# Mutating a minibinder against a Bradyrhizobium DUF3303 family protein

Target, a DUF3303 family protein from Bradyrhizobium: MKYMLEYTVRTAGLSHDQNFAGSQSLLTAFSKWKPEEEKGLTIHAFVANLAGRGGYVLVEADDPKIITTFVSKYNFWNDITVVPVIDIGESVPINASSLAWAQSASRS

Starting binder: MSERARELVEEVEEAAEERSSKSMKFFLQQVEAFAQANRDDPEVRELTRVVMDVVRRHLRERAH

The two are predicted to dock like this:
């Protein structure tokens, strides 16, 4: 199943020195973390917002606990929202079936 | 280069020796995303620039 992760780098309420120390800690952790070696996780895309302090990561895993494990490594430095998603090609026929049902159900 | 930045560079150099090119490219993406998020802070910008330079050098050396 695919998940869209929206991340925002957390800086609210930090002094400059606290933010700099947090930046060092994050970059150190990321230098040691190897997400491509995590079994059952696929990273499809990694994009940044054109403005602001965040972006999106499109990931896929069969077990949602893999997503939780992945996200938990970033939670110290980022606010993250996880949205389960499906391909648009899967969504279209479902919407068509739902419309057909609604039209039939409303005709009594 | 500050002492804080020097310590991080040493850790990135050590990481680069054991990570694959694919792994280091993903790390570079993470650093680029972080740099964009902190583009308003000159010290964080410099820190991330130094880290990116280290990573890019290692990737160039591996390209043969």

All structures and binding outcomes here were predicted computationally, and none was measured in an assay.

## Round 1

Introduced into the starting binder, Arg19Gln and Ala33Ser produced a predicted gain in binding. The model had been unable to place the original with confidence. Now Gln19, in a loop, hydrogen-bonded to the backbone of target Ser31, Lys32 and Trp33, while Ser33 in helix 2 hydrogen-bonded to target Tyr7 and touched Phe46. Either polar anchor could have helped settle the binder. This variant became the template.

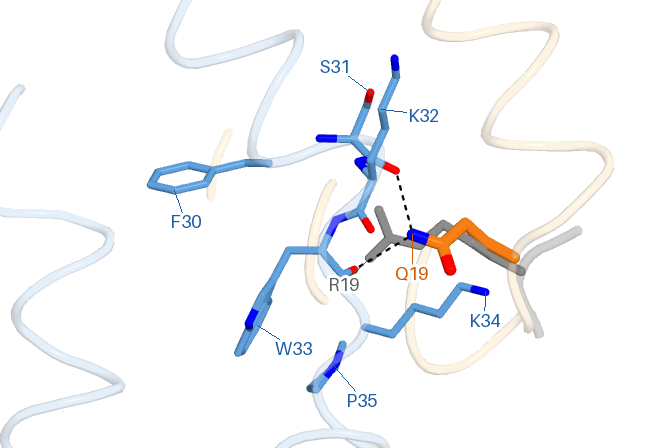
Arg19Gln beside target Ser31, Lys32, Trp33 and Lys34, with the old side chain gray, the new one orange and target residues blue. Throughout, dashed lines are the polar contacts of just the one model drawn; only those that persist from model to model count as bonds in the text.

## Round 2

Ser20His with Asp41Glu was predicted to be a much worse binder, and the template stayed. No reliable binding mode emerged. Of the two loop residues, Ser20 had only grazed target Glu36, whereas Asp41 had hydrogen-bonded to target His16. Glutamate's extra methylene may have misplaced that carboxylate, though His20 could also have been responsible.

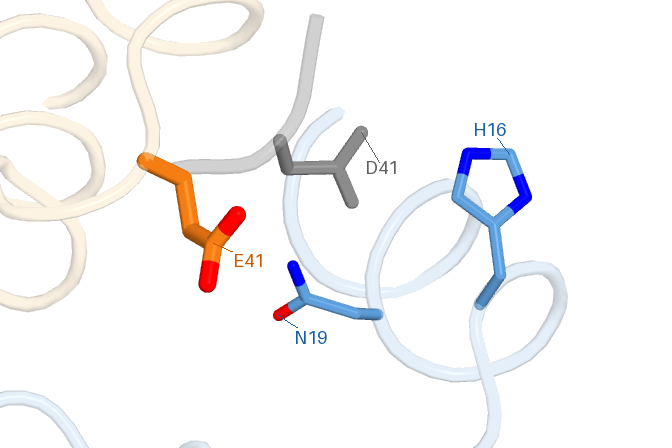
Asp41Glu, laid onto the template's pose, near target His16 and Asn19.

## Round 3

For Ser20Leu, Glu43Tyr and Leu47Met, the model expected binding to fall sharply, so they were dropped. The binder's placement became uncertain. In helix 3, Glu43 had hydrogen-bonded to target His16 and lain against Phe20, and Leu47 had touched target Phe20 and Leu27. Trading an acid for a bulky ring may have disturbed this patch, but the accompanying mutations confounded that reading.

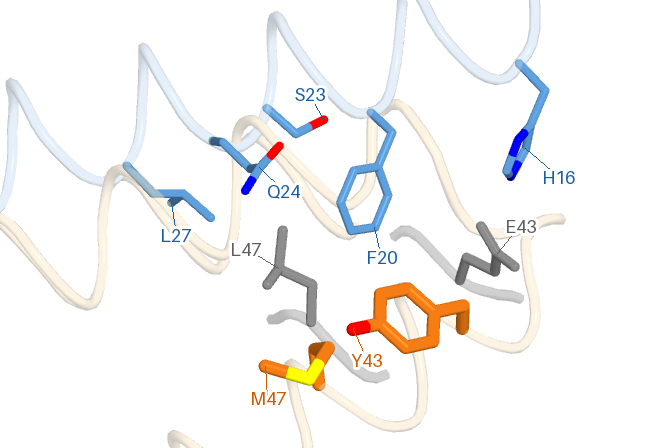
Glu43Tyr and Leu47Met, laid onto the template's pose, with target His16, Phe20 and Leu27.

## Round 4

Ser2Ile plus Leu47Arg gave a steep decline in predicted binding and was not kept. The model no longer settled on a complex. Ser2 had scarcely reached target Phe20, so the likelier culprit was Arg47, which put a charge where leucine had met the greasy side chains of target Phe20 and Leu27.

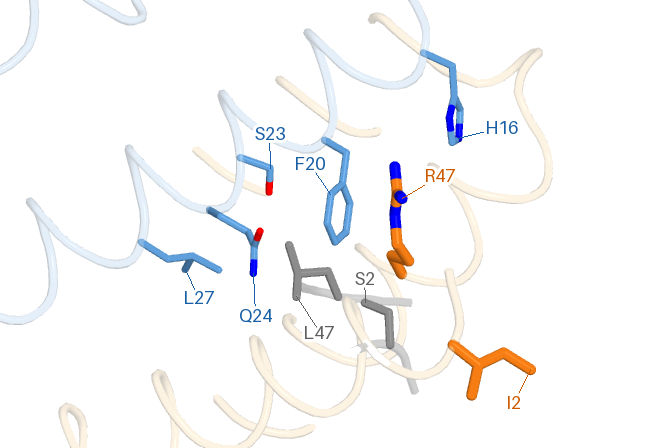
Leu47Arg and Ser2Ile with target His16, Phe20, Gln24 and Leu27.

## Round 5

With Ser23Ala and Asn38Phe, predicted affinity improved, and the pair entered the template. Both helix 2 positions traded hydrogen bonds for nonpolar contact. Residue 23 let go of target Glu36 and rested on Pro35, while residue 38 left target Asn19 to lie against Val9, Thr11 and Arg53. Burying more surface plausibly outweighed the lost bonds. Elsewhere, binder Arg39 gained a bond to the target's Leu50 backbone, and binder Phe26 slipped off target Pro35.

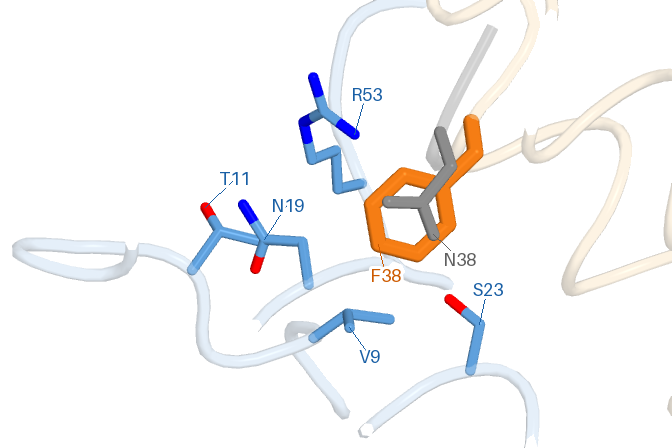
Asn38Phe among target Val9, Thr11, Asn19 and Arg53.

## Round 6

The Ala23Pro, Phe38Leu and Asp40Glu variant showed far poorer predicted binding and was discarded. It could not be docked convincingly. Proline may have distorted helix 2 beside target Pro35, leucine offered target Val9, Thr11 and Arg53 less surface than the ring had, and lengthening Asp40 may have upset its salt bridge to target Arg53.

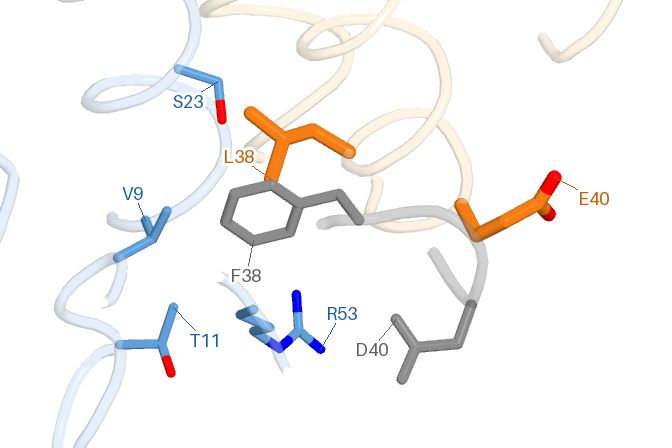
Phe38Leu and Asp40Glu, laid onto the template's pose, near target Val9, Thr11 and Arg53.

## Round 7

Met24Phe and Gln30Lys produced a large predicted loss in binding, leaving the template as it was. The resulting pose was unreliable. Met24 had only brushed target Ser31, but Gln30 had sat against target Phe30 and Phe46 and hydrogen-bonded to Tyr74. Burying a lysine charge in that aromatic site seemed the more probable cost.

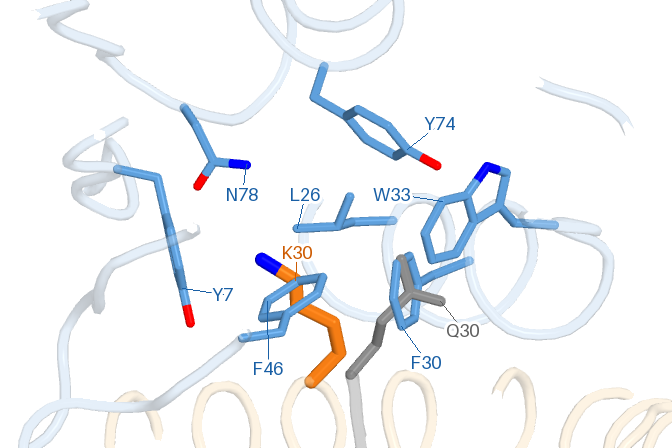
Gln30Lys among target Tyr7, Phe30, Phe46 and Tyr74.

## Round 8

Gln19Asn, Gln30Met and Phe34Val together probably made a better binder, by the model's estimate, and were carried forward. Met30 gave up the bond to target Tyr74 and nestled against Tyr7, Leu26 and Phe30, a natural setting for a flexible, uncharged side chain. Val34 touched target Leu27, where phenylalanine had met Ser23 and Leu26. The shorter Asn19 kept its backbone bond only to target Ser31. Binder Gln29 also gained a bond to the target's Ala48 backbone. Better hydrophobic fit was a reasonable explanation, although no mutation was isolated.

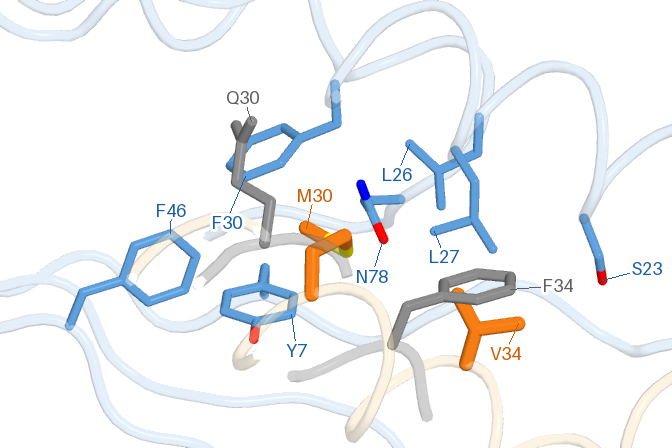
Gln30Met and Phe34Val with target Tyr7, Leu26, Leu27 and Phe30.

## Round 9

For Phe26Tyr, the model expected binding to rise, and it joined the template. Either ring in this helix 2 position lay against target Trp33, Pro35, Ile43 and Phe46, and the hydroxyl showed no new hydrogen bond. Binder Gln36 picked up target Gly52, while binder Ser33 lost target Gly54. The gain belonged to tyrosine, but the contacts did not explain it.

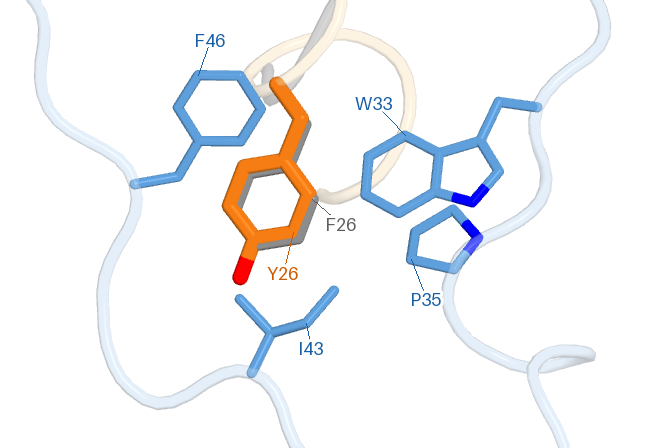
Phe26Tyr against target Trp33, Pro35, Ile43 and Phe46.

## Round 10

Arg4Ser with Glu43Asp gave no real shift in predicted binding and was not adopted. Asp43 preserved glutamate's hydrogen bond to target His16 and its contact with Phe20, suggesting that either acid could serve. In helix 1, residue 4 exchanged target Phe20 for Gln24.

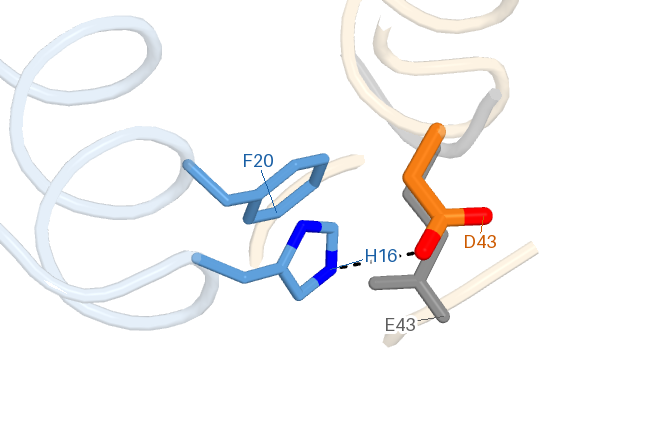
Glu43Asp beside target His16 and Phe20.

## Round 11

With Gln36Gly, predicted affinity was maintained, and the template kept glutamine. That side chain had rested on target Gly52, whereas glycine only skimmed Gly52 and Arg53. Binder Ser33 regained its backbone bond to target Gly54. Either this compensated, or Gln36 had contributed little.

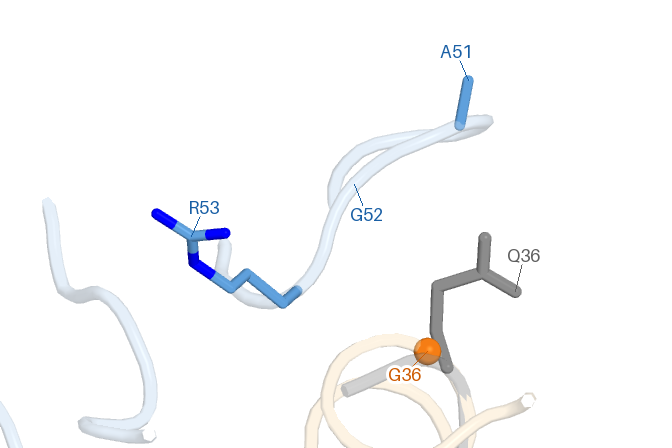
Gln36Gly near target Ala51, Gly52 and Arg53.

## Round 12

The Asn19Asp, Asp41Ala and Glu43Gly variant showed much weaker predicted binding and was set aside. No trustworthy complex remained. Both acids that had hydrogen-bonded to target His16 were gone, and glycine may have loosened helix 3. Asp19, unlike asparagine, also had no side-chain donor to offer the target's Ser31 backbone. Any of these could have mattered.

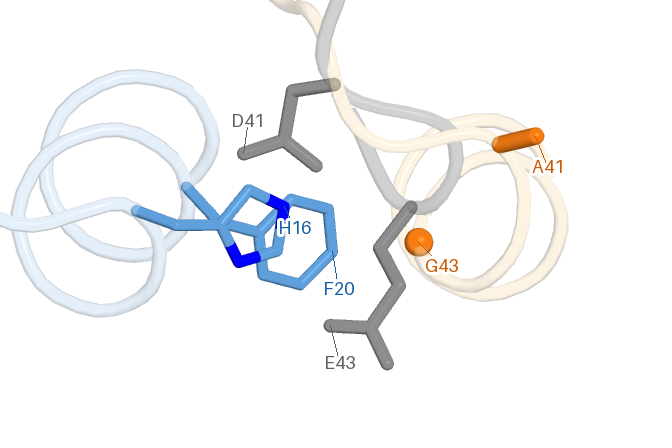
Glu43Gly and Asp41Ala near target His16 and Phe20.

## Round 13

Introduced into the template, Val31His, Val34Lys and Leu47Glu produced a severe predicted loss and went no further. The model could not position the binder reliably. Both valines had touched target Leu27, and Leu47 had lain against target Phe20 and Gln24. Polar and charged groups probably could not shed their water cheaply on this largely nonpolar face.

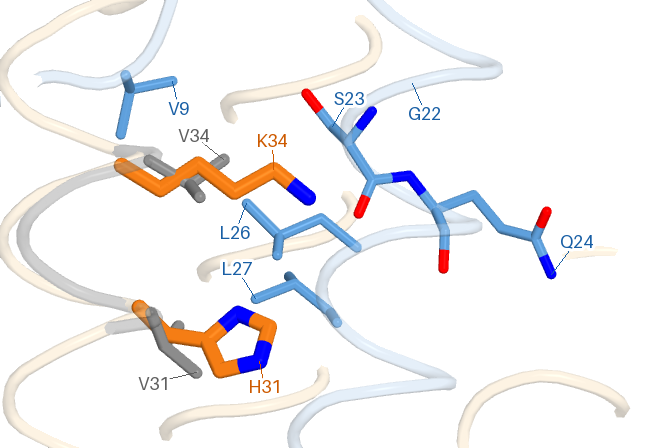
Val34Lys and Val31His, laid onto the template's pose, near target Ser23, Leu26 and Leu27.

## Round 14

Leu8Val, Tyr26Val and Val34Tyr made a far worse binder in the prediction, so the template stood. The docking was again uncertain. Valine at 26 presumably could not fill the space among target Trp33, Pro35, Ile43 and Phe46. Leu8 had touched target Gln24, Leu27 and Thr28, and Val8 had less reach. Tyr34 might have fitted poorly by target Ser23 and Leu27, though earlier templates had accommodated phenylalanine there.

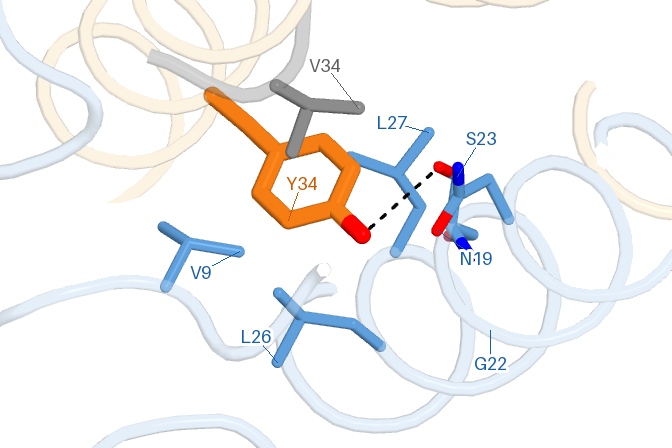
Val34Tyr beside target Ser23, Leu26 and Leu27.

## Round 15

For Leu8Thr, Val12Ile and Asn19Gln, the model expected binding to rise, and this became the template. In helix 1, Thr8 surrendered contact with target Leu27 and Thr28 but hydrogen-bonded to Gln24. Ile12 reached target Leu27 and Ser31, where valine had just grazed Ser31, perhaps covering what Leu8 had vacated. The restored Gln19 bonded to the backbone of target Trp33 as well as Ser31. Backbone bonds also appeared from binder Arg4 to target Gln24 and from binder Glu18 to target Lys34. The credit could not be divided.

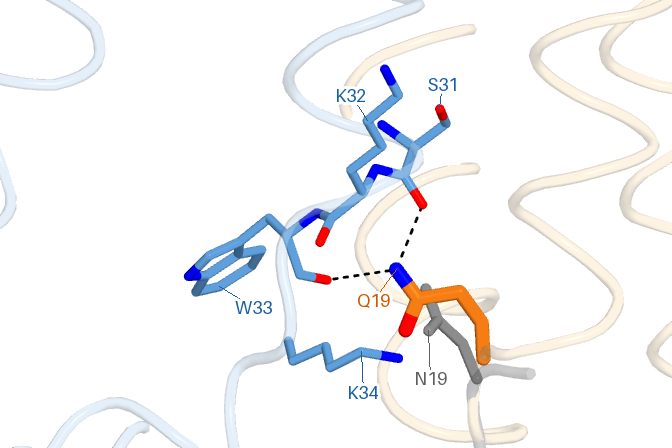
Asn19Gln alongside target Ser31, Lys32, Trp33 and Lys34.

## Round 16

Ala5Phe plus Leu47Phe gave no net shift in predicted binding, and neither was retained. Phe5 leaned on target Phe20, which alanine had hardly reached. Phe47 left target Phe20, kept Leu27 and added Ser23 and Gln24, while binder Arg4 lost its bond to target Gln24. The rings seemed to redistribute contact more than improve it.

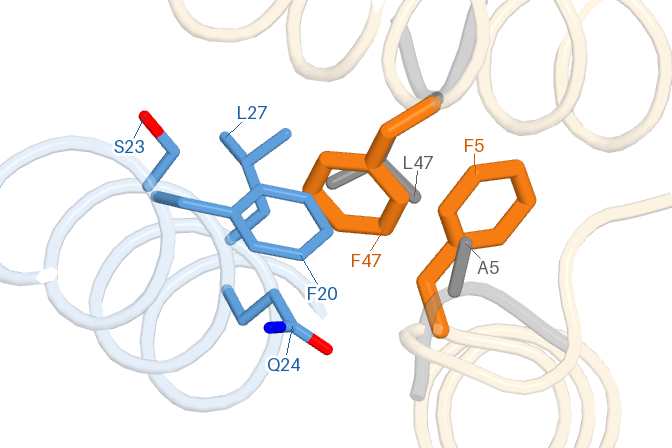
Leu47Phe and Ala5Phe with target Phe20, Ser23, Gln24 and Leu27.

## Round 17

With Phe27Met, Gln29Thr and Gln36Gly, predicted affinity held, and the template was unchanged. Met27 met the same target residues as phenylalanine: Leu27, Phe30 and Ser31. Thr29 lost the bond to the target's Ala48 backbone but lay against Phe46, Val47 and Ala48, possibly an even trade. Gly36 again made only glancing contact near target Gly52.

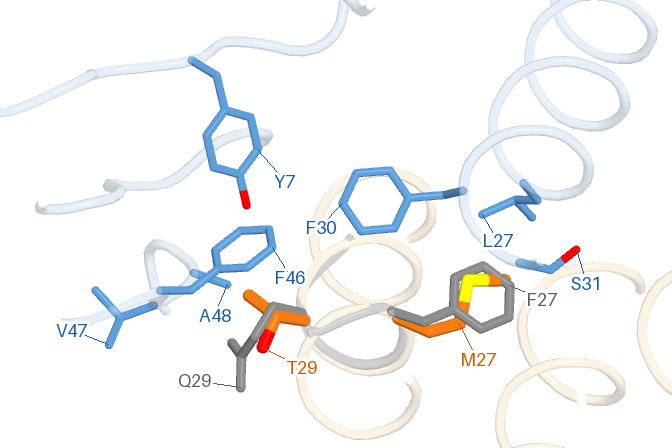
Gln29Thr and Phe27Met with target Leu27, Phe30, Phe46 and Ala48.

## Round 18

The Phe27Met variant showed essentially unchanged predicted binding, so phenylalanine stayed. On its own, methionine again covered target Leu27, Phe30 and Ser31. This helix 2 position apparently did not need a ring if another sizable hydrophobic group filled it.

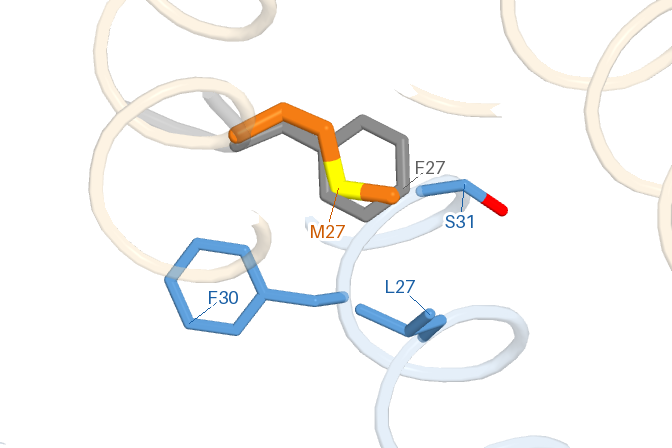
Phe27Met against target Leu27, Phe30 and Ser31.

## Round 19

Val44Ile produced no net change in predicted binding and was not kept. The helix 3 residue stayed on target Phe20 and extended to Asn19, but the extra methylene brought no evident benefit.

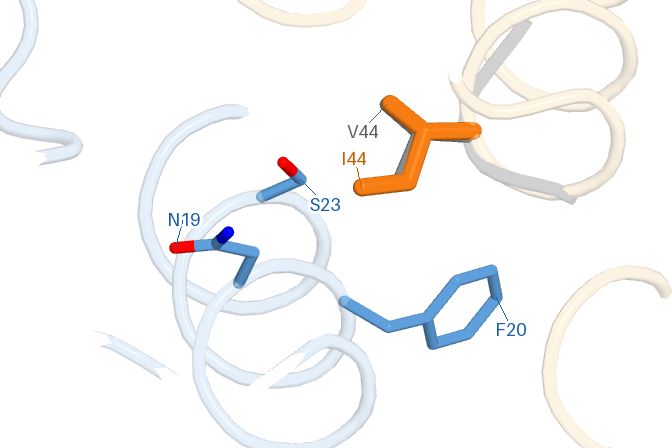
Val44Ile near target Asn19, Phe20 and Ser23.

## The best design and what the target wants

The best design overall was the round 15 template, with a confidently modelled interface and far better predicted binding than the start. It carried Leu8Thr, Val12Ile, Arg19Gln, Ser23Ala, Phe26Tyr, Gln30Met, Ala33Ser, Phe34Val and Asn38Phe.

Final binder: MSERARETVEEIEEAAEEQSSKAMKYFLQMVESVAQAFRDDPEVRELTRVVMDVVRRHLRERAH

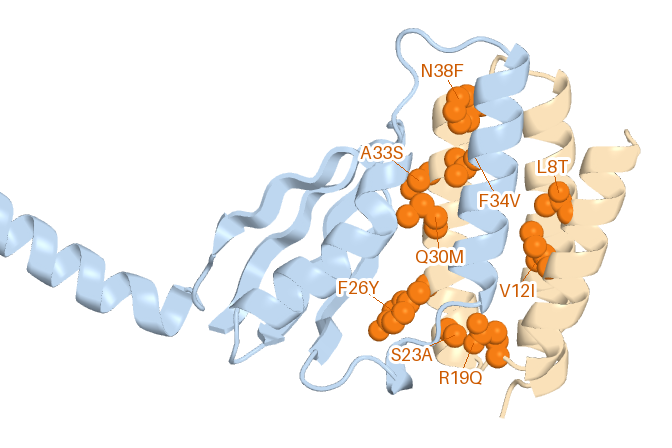
The final complex, with the target pale blue, the binder pale orange and side chains that differ from the start as orange spheres.

The predictions favored a hydrophobic center built on the binder's helix 2. Tyrosine at 26, against target Trp33, Pro35, Ile43 and Phe46, was the only gain traced to a single mutation. Position 30 suited methionine beside target Tyr7, Leu26 and Phe30, and position 38 suited phenylalanine over target Val9 and Thr11. Target Leu27 was covered by isoleucine at 12, phenylalanine or methionine at 27, valines at 31 and 34, and leucine at 47, where phenylalanine was also tolerated.

Around that center, the model favored polar groups with the right reach: Thr8 for target Gln24, Gln19 for the target's Ser31 and Trp33 backbone, Ser33 for target Tyr7, and Asp41 with either acid at 43 for target His16. Binder positions 4, 36 and 44 were forgiving of the substitutions tried.

The predictions argued against charges at binder positions 30, 34 or 47, a small side chain at 26, proline at 23, and removing the acids facing target His16. Each of those warnings came from a variant with several mutations, so they were inferences about the likely cause.